Notes on a nanobody against 4'-phosphopantetheinyl transferase

The target is 4'-phosphopantetheinyl transferase from Prevotella, possibly one domain of it, and the binder is a nanobody.

Target sequence: MGSSISYPAKDLMLGTLDIALGRDAEKQGEKELLRQMLGYDVSITHNEDGKPFIKGYNISVSHTKGIVAILLSKHLQVGIDIEYYSDRIKKIAKRFLRPDEIYNETPDLLTVWCAKEAVYKLYSEQHLTYQEMKVDVINKRLLNLKTNTWIEFTQSIYSDYILVTCWINK

Starting binder sequence: DVQLQASGGGSVQAGGSLRLSCVASQNILKFAMLGWYRQVPGSQRERVALILLKKLYYAGSVEGRFTISRDNAKNSIYLQMNNLKPEDSAVYYCRAESNDDYWGQGTQVTVSS

Modelled complex:
């Protein structure tokens, strides 16, 4: 039952919490992690696209096997994705890679997947497709082809998962 | 702050071997990812070899010819490069990453036909 709270940049709060497996544990973990991050209980609501909302903060939530991650900001738009390390990502690579994204190994594929998921959440109103995003793994940036703009992301690599965060001014 | 010092580059004939070394100023056990990358002028930097925790990964173009390894006691990362080809000519960079991301200064490898 480990947790971590950190401040990767000004106006950003990143939290992670180890959780039991299962949907109920994920939901309870999200609430508990938010309580630890904020110091009070808060309700999470979702819009029709499943995007989470809380009062007073921009929020992005992600969970994978045994862990939940939350990125909060009062003013910045935020996106987060966390993925358990697994070679199974190779089986779905064709679904999210562009033809000009030449990545074959699990670490690169996980970074591409995480970055696309995080940026999709960051720009949820754009409904970006996997083909509308091109990831530069080495330089940790993503090209939004709908707007022709680059978004930088931050990658953290831990013993059993990869975590990607991104943010922009509104 | 971590410094990475890369060395071992040089000129060799095609079919030859070189061993690159990268010495860190701090304990490399704290990094989840250790790797070697290369760049030819005018091209994007590409990953050649990676240690992610206990697993090793290689670019298809070097698999079977290159071997990445580490010596934790010496805070060092190595790249053994065998059966070198002219297309392996590049500046080679070591990298160490966890939450922070550090790069070596590079070492030139030149393979003549």
């Amino acid at each position: 039952m480990g947790s971590s709270i950190s401040y990767p940049a000004k106006d950003l709060m990143l939290g992670t919490l180890d959780i039991a497996l299962g949907r109920d544990a994920e939901k309870q973990g999200e609430k508990e992690l938010l309580r630890q991050m904020l110091g009070y209980d808060v309700s999470i609501t979702h819009n029709e696209d499943g995007k989470p909302f809380i009062k007073g903060y921009n929020i992005s939530v992600s969970h994978t096997k045994g862990i939940v991650a939350i990125l909060l900001s009062k003013h910045l738009q935020v996106g987060i994705d966390i993925e358990y390390y697994s070679d199974r990502i190779k089986k779905i690579a064709k679904r999210f890679l562009r033809p000009d994204e030449i990545y074959n190994e699990t670490p690169d594929l996980l970074t591409v997947w995480c970055a696309k998921e995080a940026v999709y959440k960051l720009y949820s109103e754009q409904h970006l497709t996997y083909q509308e995003m091109k990831v530069d793994v080495i330089n940790k940036r993503l090209l939004n082809l709908k707007t022709n703009t680059w978004i930088e992301f931050t990658q953290s690599i831990y013993s059993d998962y990869i975590l990607v965060t991104c943010w922009i001014n509104k | 702050d971590v410094q990475l010092q890369a060395s071992g580059g040089g000129s060799v004939q095609a079919g030859g071997s070189l061993r690159l070394s990268c010495v860190a100023s701090q304990n490399i056990l704290k990094f989840a990812m250790l790797g070697w990358y290369r760049q030819v002028p005018g091209s994007q930097r590409e990953r050649v070899a990676l240690i992610l925790l206990k697993k090793l990964y290689y670019a298809g173009s070097v698999e079977g010819r290159f071997t990445i390894s580490r010596d934790n006691a010496k805070n060092s990362i190595y790249l053994q490069m065998n059966n070198l080809k002219p297309e392996d000519s590049a500046v080679y960079y070591c990298r160490a990453e966890s939450n922070d991301d550090y790069w070596g200064q590079g070492t030139q490898v030149t393979v003549s036909s």

Structures and outcomes here are computed predictions, and no binding was measured. Residues are numbered sequentially along each chain, not by an antibody scheme.

The first step tried E to W at position 97, in CDR3, the third of the binder's variable loops. The modelled interaction got weaker, so the starting design remained the parent sequence, meaning the best design so far. In the parent, E97 formed a salt bridge with the target's K140 and a hydrogen bond to its Q155, both on a strand. The model gave no reliable placement for W97, so its new contacts cannot be read. A likely reason is charge: tryptophan cannot pair with a lysine as glutamate does.

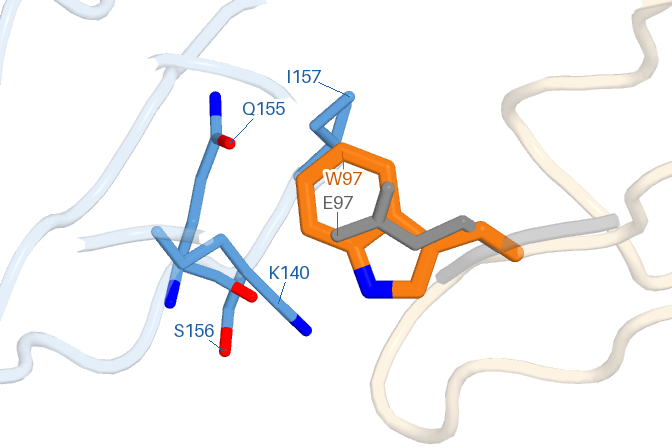
E97W in close-up, with the old side chain gray, the new one orange, and the target's K140, Q155, S156 and I157 blue. Throughout, dashed lines are the polar contacts of just the one model drawn; only those that persist from model to model count as bonds in the text.

The second step paired L to F at position 52, in CDR2, with S to G at position 98, in CDR3. The modelled interaction became much stronger, and both mutations were carried forward. L52 had touched the target's Y85 and P107; F52 kept both and added I157. At position 98, the backbone-to-backbone hydrogen bond with I157 survived the change. Neighbouring L53 also shifted its contact from S159 to Y85. The larger aromatic ring probably suits this greasy patch, though the pair was tested together and the gain cannot be divided between them.

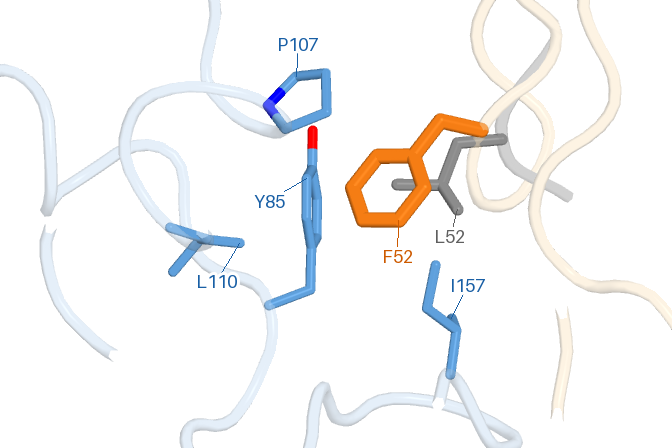
L52F in close-up, with the target's Y85, P107, L110 and I157.

Next came Y to S at position 57, in CDR2, together with G to N at position 98. This step made the modelled interaction much weaker, and the parent sequence stayed put. Y57 had rested against the target's E105 and P107, while G98 held its backbone hydrogen bond with I157. Neither replacement could be placed with confidence. Serine is far smaller than tyrosine and offers little surface to a proline, which may explain part of the loss, but the two mutations were not separated.

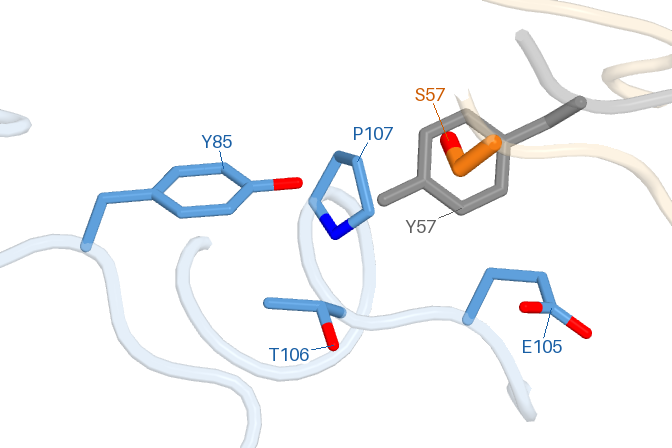
Y57S in close-up, with the target's Y85, E105, T106 and P107.

The fourth step carried four mutations: A to S at position 32 in CDR1, L to E at 53 and Y to F at 57 in CDR2, and R to Y at 95 in CDR3. The modelled interaction was much weaker, and none was kept. In the parent, A32 touched the target's I157, L53 touched Y85, and Y57 covered E105 and P107. R95 made a hydrogen bond to the backbone of I138, despite sitting near the like-charged K140. With no trustworthy pose for the variant, the contacts cannot show which change did the damage.

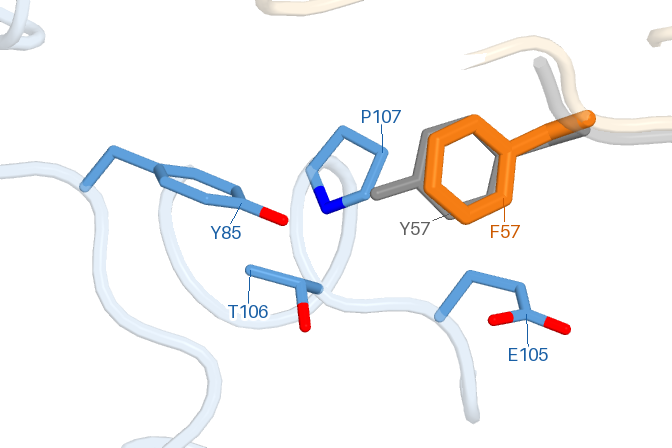
Y57F in close-up, the variant laid onto the earlier design's pose, with the target's Y85, E105, T106 and P107.

Step five changed F to I at position 52 and Y to L at 57, both in CDR2, and G to Y at 98 and N to Y at 99, both in CDR3. Again the modelled interaction became much weaker, and the parent sequence was retained. F52 had been in contact with Y85, P107 and I157 of the target, and Y57 with E105 and P107. G98 supplied the backbone bond to I157, while N99 only grazed the stretch from Q155 to Y158. Two aromatic side chains were lost from CDR2 and two bulky ones added to CDR3. Either could have hurt, and the uncertain pose does not settle it.

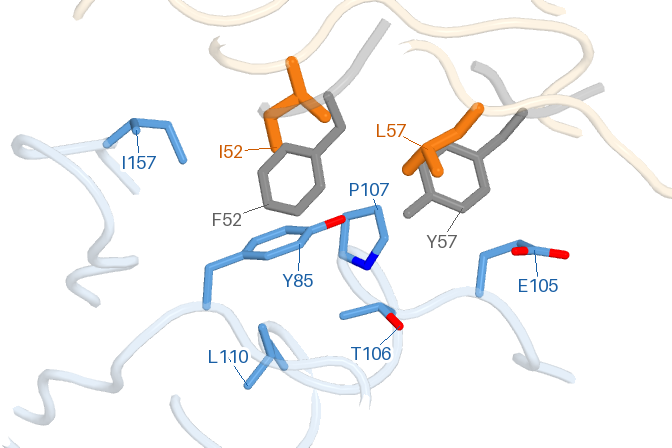
F52I and Y57L in close-up, with the target's Y85, E105, T106, P107, L110 and I157.

The sixth step was a single mutation, A to N at position 32, in CDR1. It made the modelled interaction stronger and was carried forward. A32 had only touched the target's I157. N32 kept that contact and added a hydrogen bond from its side chain to the I157 backbone, while the binder's L53 regained contact with S159. The likely reason is polarity, since asparagine can form a side-chain hydrogen bond and alanine cannot.

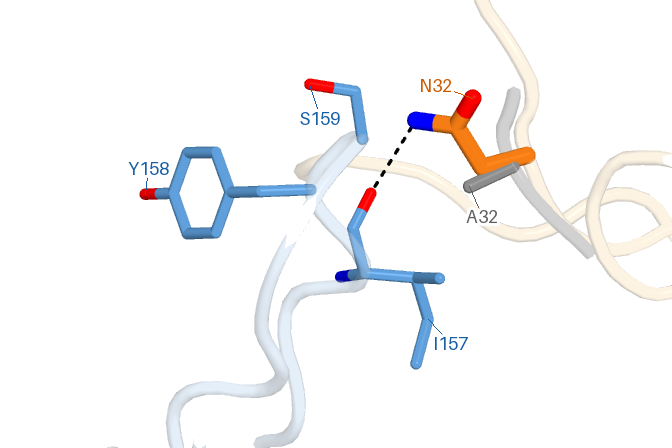
A32N in close-up, with the target's I157, Y158 and S159.

Then M was changed to S at position 33, also in CDR1. The modelled interaction was about the same, so the parent sequence kept M33. The methionine had lain against the target's I157, and the shorter serine made only a marginal contact there. Meanwhile the binder's E97 came into contact with I157, which may have made up for the lost surface.

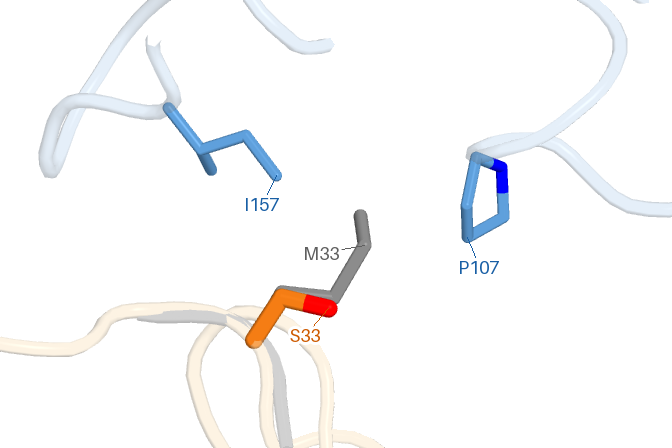
M33S in close-up, with the target's P107 and I157.

Step eight combined F to Y at position 52, L to D at 53 and Y to F at 57, all in CDR2, with R to A at 95 in CDR3. The modelled interaction was much weaker, and all four were dropped. The parent's F52 met Y85, P107 and I157 of the target; L53 met Y85 and S159; Y57 met E105 and P107; and R95 bonded to the I138 backbone. Alanine has no side-chain group to replace that last bond, a plausible contributor. Still, no replacement had a dependable position, and the blame cannot be assigned.

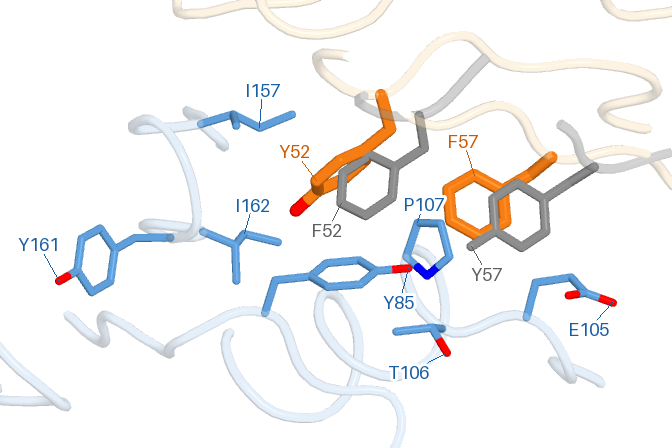
F52Y and Y57F in close-up, with the target's Y85, E105, T106, P107, I157, Y161 and I162.

In the ninth step, L became V at position 53, in CDR2. The modelled interaction got stronger, and V53 joined the parent sequence. L53 had touched both Y85 and S159 of the target, whereas V53 kept only Y85. The contacts therefore do not explain the gain: the smaller side chain scored better while touching less.

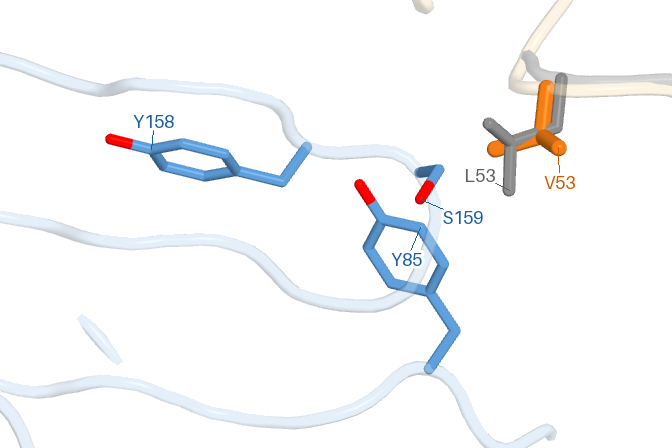
L53V in close-up, with the target's Y85, Y158 and S159.

The tenth step made four mutations: L to S at position 29 and M to S at 33 in CDR1, and N to V at 99 and D to G at 100 in CDR3. Together they made the modelled interaction stronger, and all four were carried forward. S33 still touched the target's I157, and E97 now did so too. V99 kept both the backbone hydrogen bond to S156 and the contact with Y158 that N99 had made. Positions 29 and 100 had no lasting contact with the target before or after. The binder's D101 lost its salt bridge with K140, yet the design improved. No contact clearly accounts for the gain, and no single mutation can claim it.

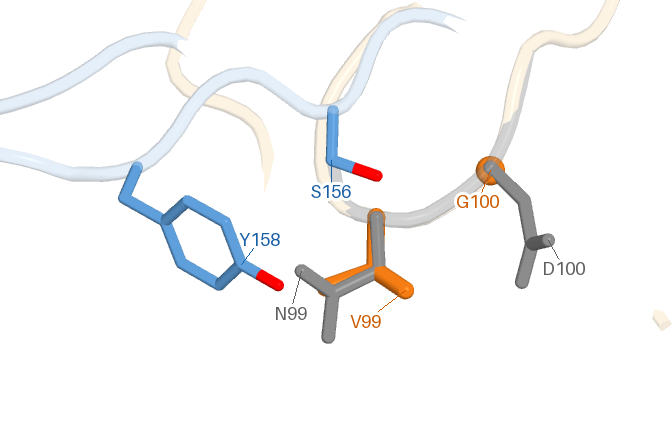
N99V and D100G in close-up, with the target's S156 and Y158.

G to S at position 98, in CDR3, followed. This left the modelled interaction essentially unchanged, and glycine stayed. Both residues made the backbone-to-backbone bond with the target's I157, and S98 added a side-chain hydrogen bond to that residue's backbone. E97 also bonded to Q155, and D101 recovered its salt bridge with K140. These extra polar contacts brought no predicted benefit, a reminder that counting bonds is not enough.

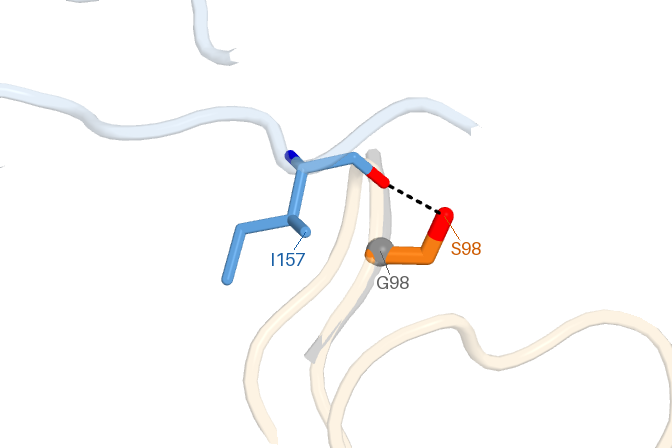
G98S in close-up, with the target's I157.

Step twelve replaced Y with E at position 57, in CDR2, on its own. The modelled interaction got weaker, and the tyrosine was kept. Both side chains touched E105 and P107 of the target, but E57 put a negative charge close to the negative E105. Repulsion between like charges is the probable cause.

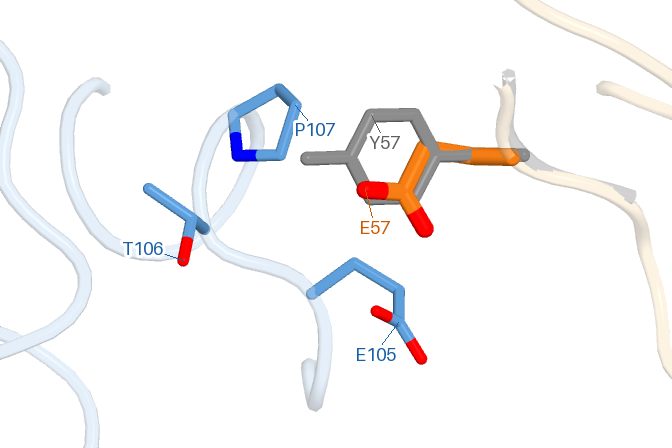
Y57E in close-up, with the target's E105, T106 and P107.

The thirteenth step joined N to W at position 32, in CDR1, with G to L at 98, in CDR3. The modelled interaction became much weaker, and the parent sequence was unchanged. N32 had bonded to the backbone of the target's I157 and touched I157 and Y158. W32 reached I157, Y158 and S159 but lost the hydrogen bond. L98 preserved the backbone bond to I157. The lost bond may have mattered, but it hardly accounts for so large a drop, and the two mutations were not tested apart.

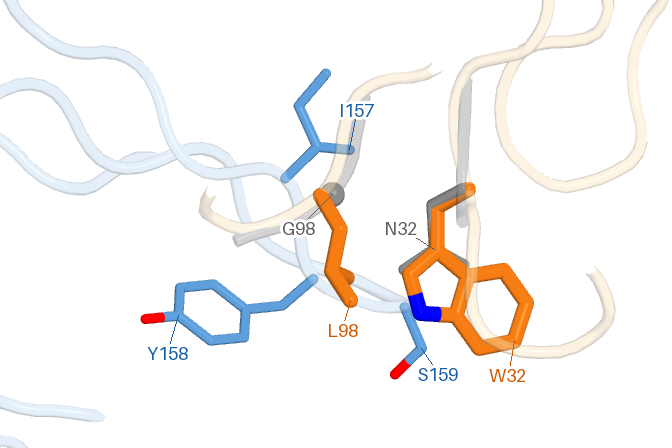
N32W and G98L in close-up, with the target's I157, Y158 and S159.

Next, F was changed to M at position 52, in CDR2, and V to A at 99, in CDR3. The modelled interaction got weaker, and neither mutation was kept. M52 still touched Y85, P107 and I157, as F52 had. A99 retained the backbone bond to the target's S156 but no longer reached Y158, as might be expected of a smaller side chain. D101 regained its salt bridge with K140, without rescuing the design. Which mutation cost more is unknown.

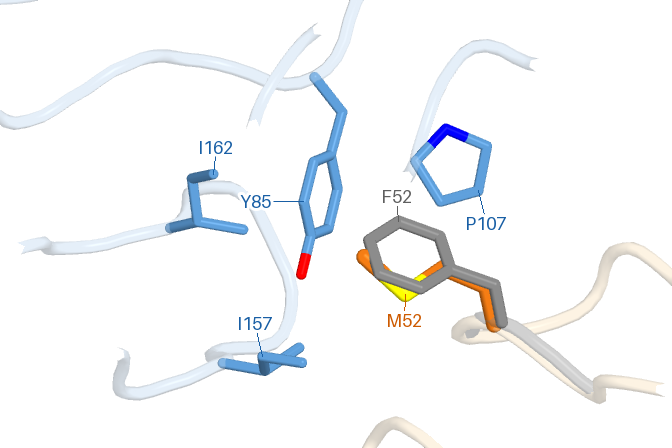
F52M in close-up, with the target's Y85, P107, I157 and I162.

V to S at position 53, in CDR2, was the next step. The modelled interaction stayed about level, and valine remained. S53 kept the contact with the target's Y85 and added a side-chain hydrogen bond to the backbone of S159. That bond may simply have offset the loss of valine's greasy surface.

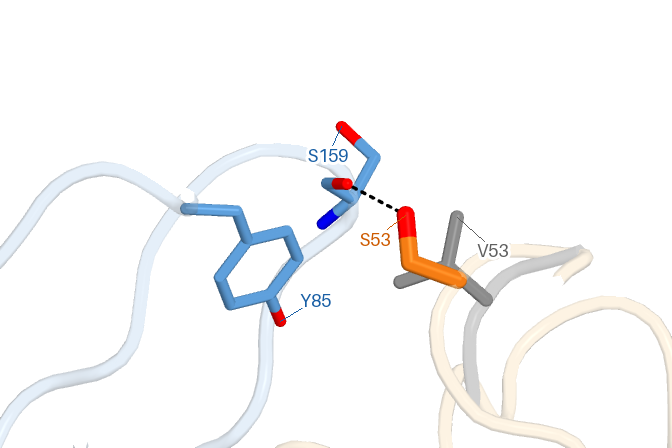
V53S in close-up, with the target's Y85 and S159.

At position 99, in CDR3, V was then changed to I. There was no real change in the modelled interaction, and V99 was kept. I99 still touched the target's Y158, although the backbone hydrogen bond to S156 was no longer seen. The two side chains are similar in size and greasiness, which probably explains the near tie.

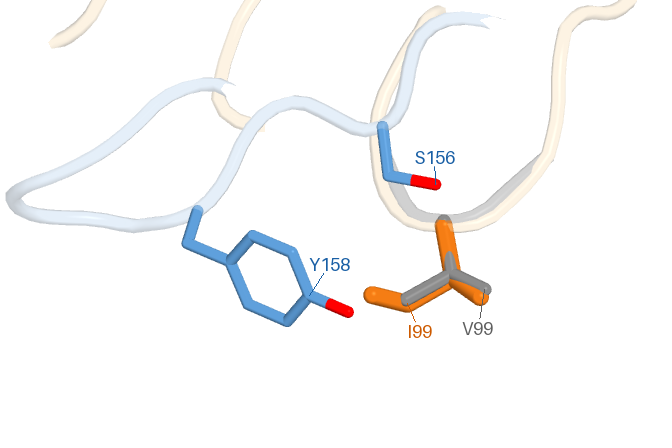
V99I in close-up, with the target's S156 and Y158.

K to R at position 55, in CDR2, was the seventeenth step. The modelled interaction was again about the same, and lysine stayed. Both residues formed a salt bridge with the target's D87, so it seems that a positive charge is what counts here.

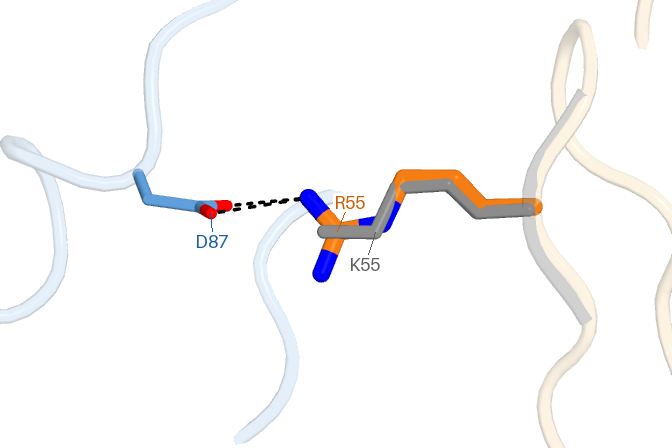
K55R in close-up, with the target's D87.

That was the last step, and the overall best design is the parent sequence left by step ten. Its modelled interaction is much stronger than the starting design's. It carries L29S, N32 and S33 in CDR1, F52 and V53 in CDR2, and G98, V99 and G100 in CDR3.

Final binder sequence: DVQLQASGGGSVQAGGSLRLSCVASQNISKFNSLGWYRQVPGSQRERVALIFVKKLYYAGSVEGRFTISRDNAKNSIYLQMNNLKPEDSAVYYCRAEGVGDYWGQGTQVTVSS

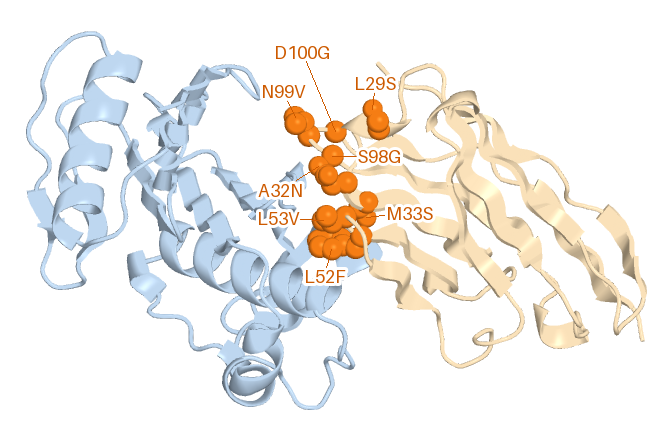
The whole final complex, with the target pale blue, the binder pale orange, and the side chains that differ from the start shown as orange spheres.

What does this target want from a binder? The predictions favor an aromatic patch in CDR2. F at 52 covers the target's Y85, P107 and I157, and Y at 57 covers E105 and P107. Every design that replaced either one scored worse, but only Y57E was tested alone, so the clearest warning is against a negative charge at 57, beside E105. At 53 a small, uncharged residue appears sufficient, with V and S about equal; acidic residues there appeared only in failed groups.

Charges should match their partners. A positive residue at 55 suits D87, with K and R interchangeable, and a negative one at 97 suits K140, where W did worse. The binder's R47 also pairs with the target's D108, but was never varied.

Along the strand residues S156 and I157, the predictions favor N at 32, which bonds to the I157 backbone, and a small G or S at 98. Bulkier residues at 98 appeared only in failed combinations. Position 99 accepts V or I against Y158, while position 33 tolerates either M or S. R95 bonds to the I138 backbone, and its replacements failed only in groups, so keeping it is the cautious choice. Above all, extra contacts did not reliably mean a stronger prediction, and mutations made together need separate tests before any one is credited.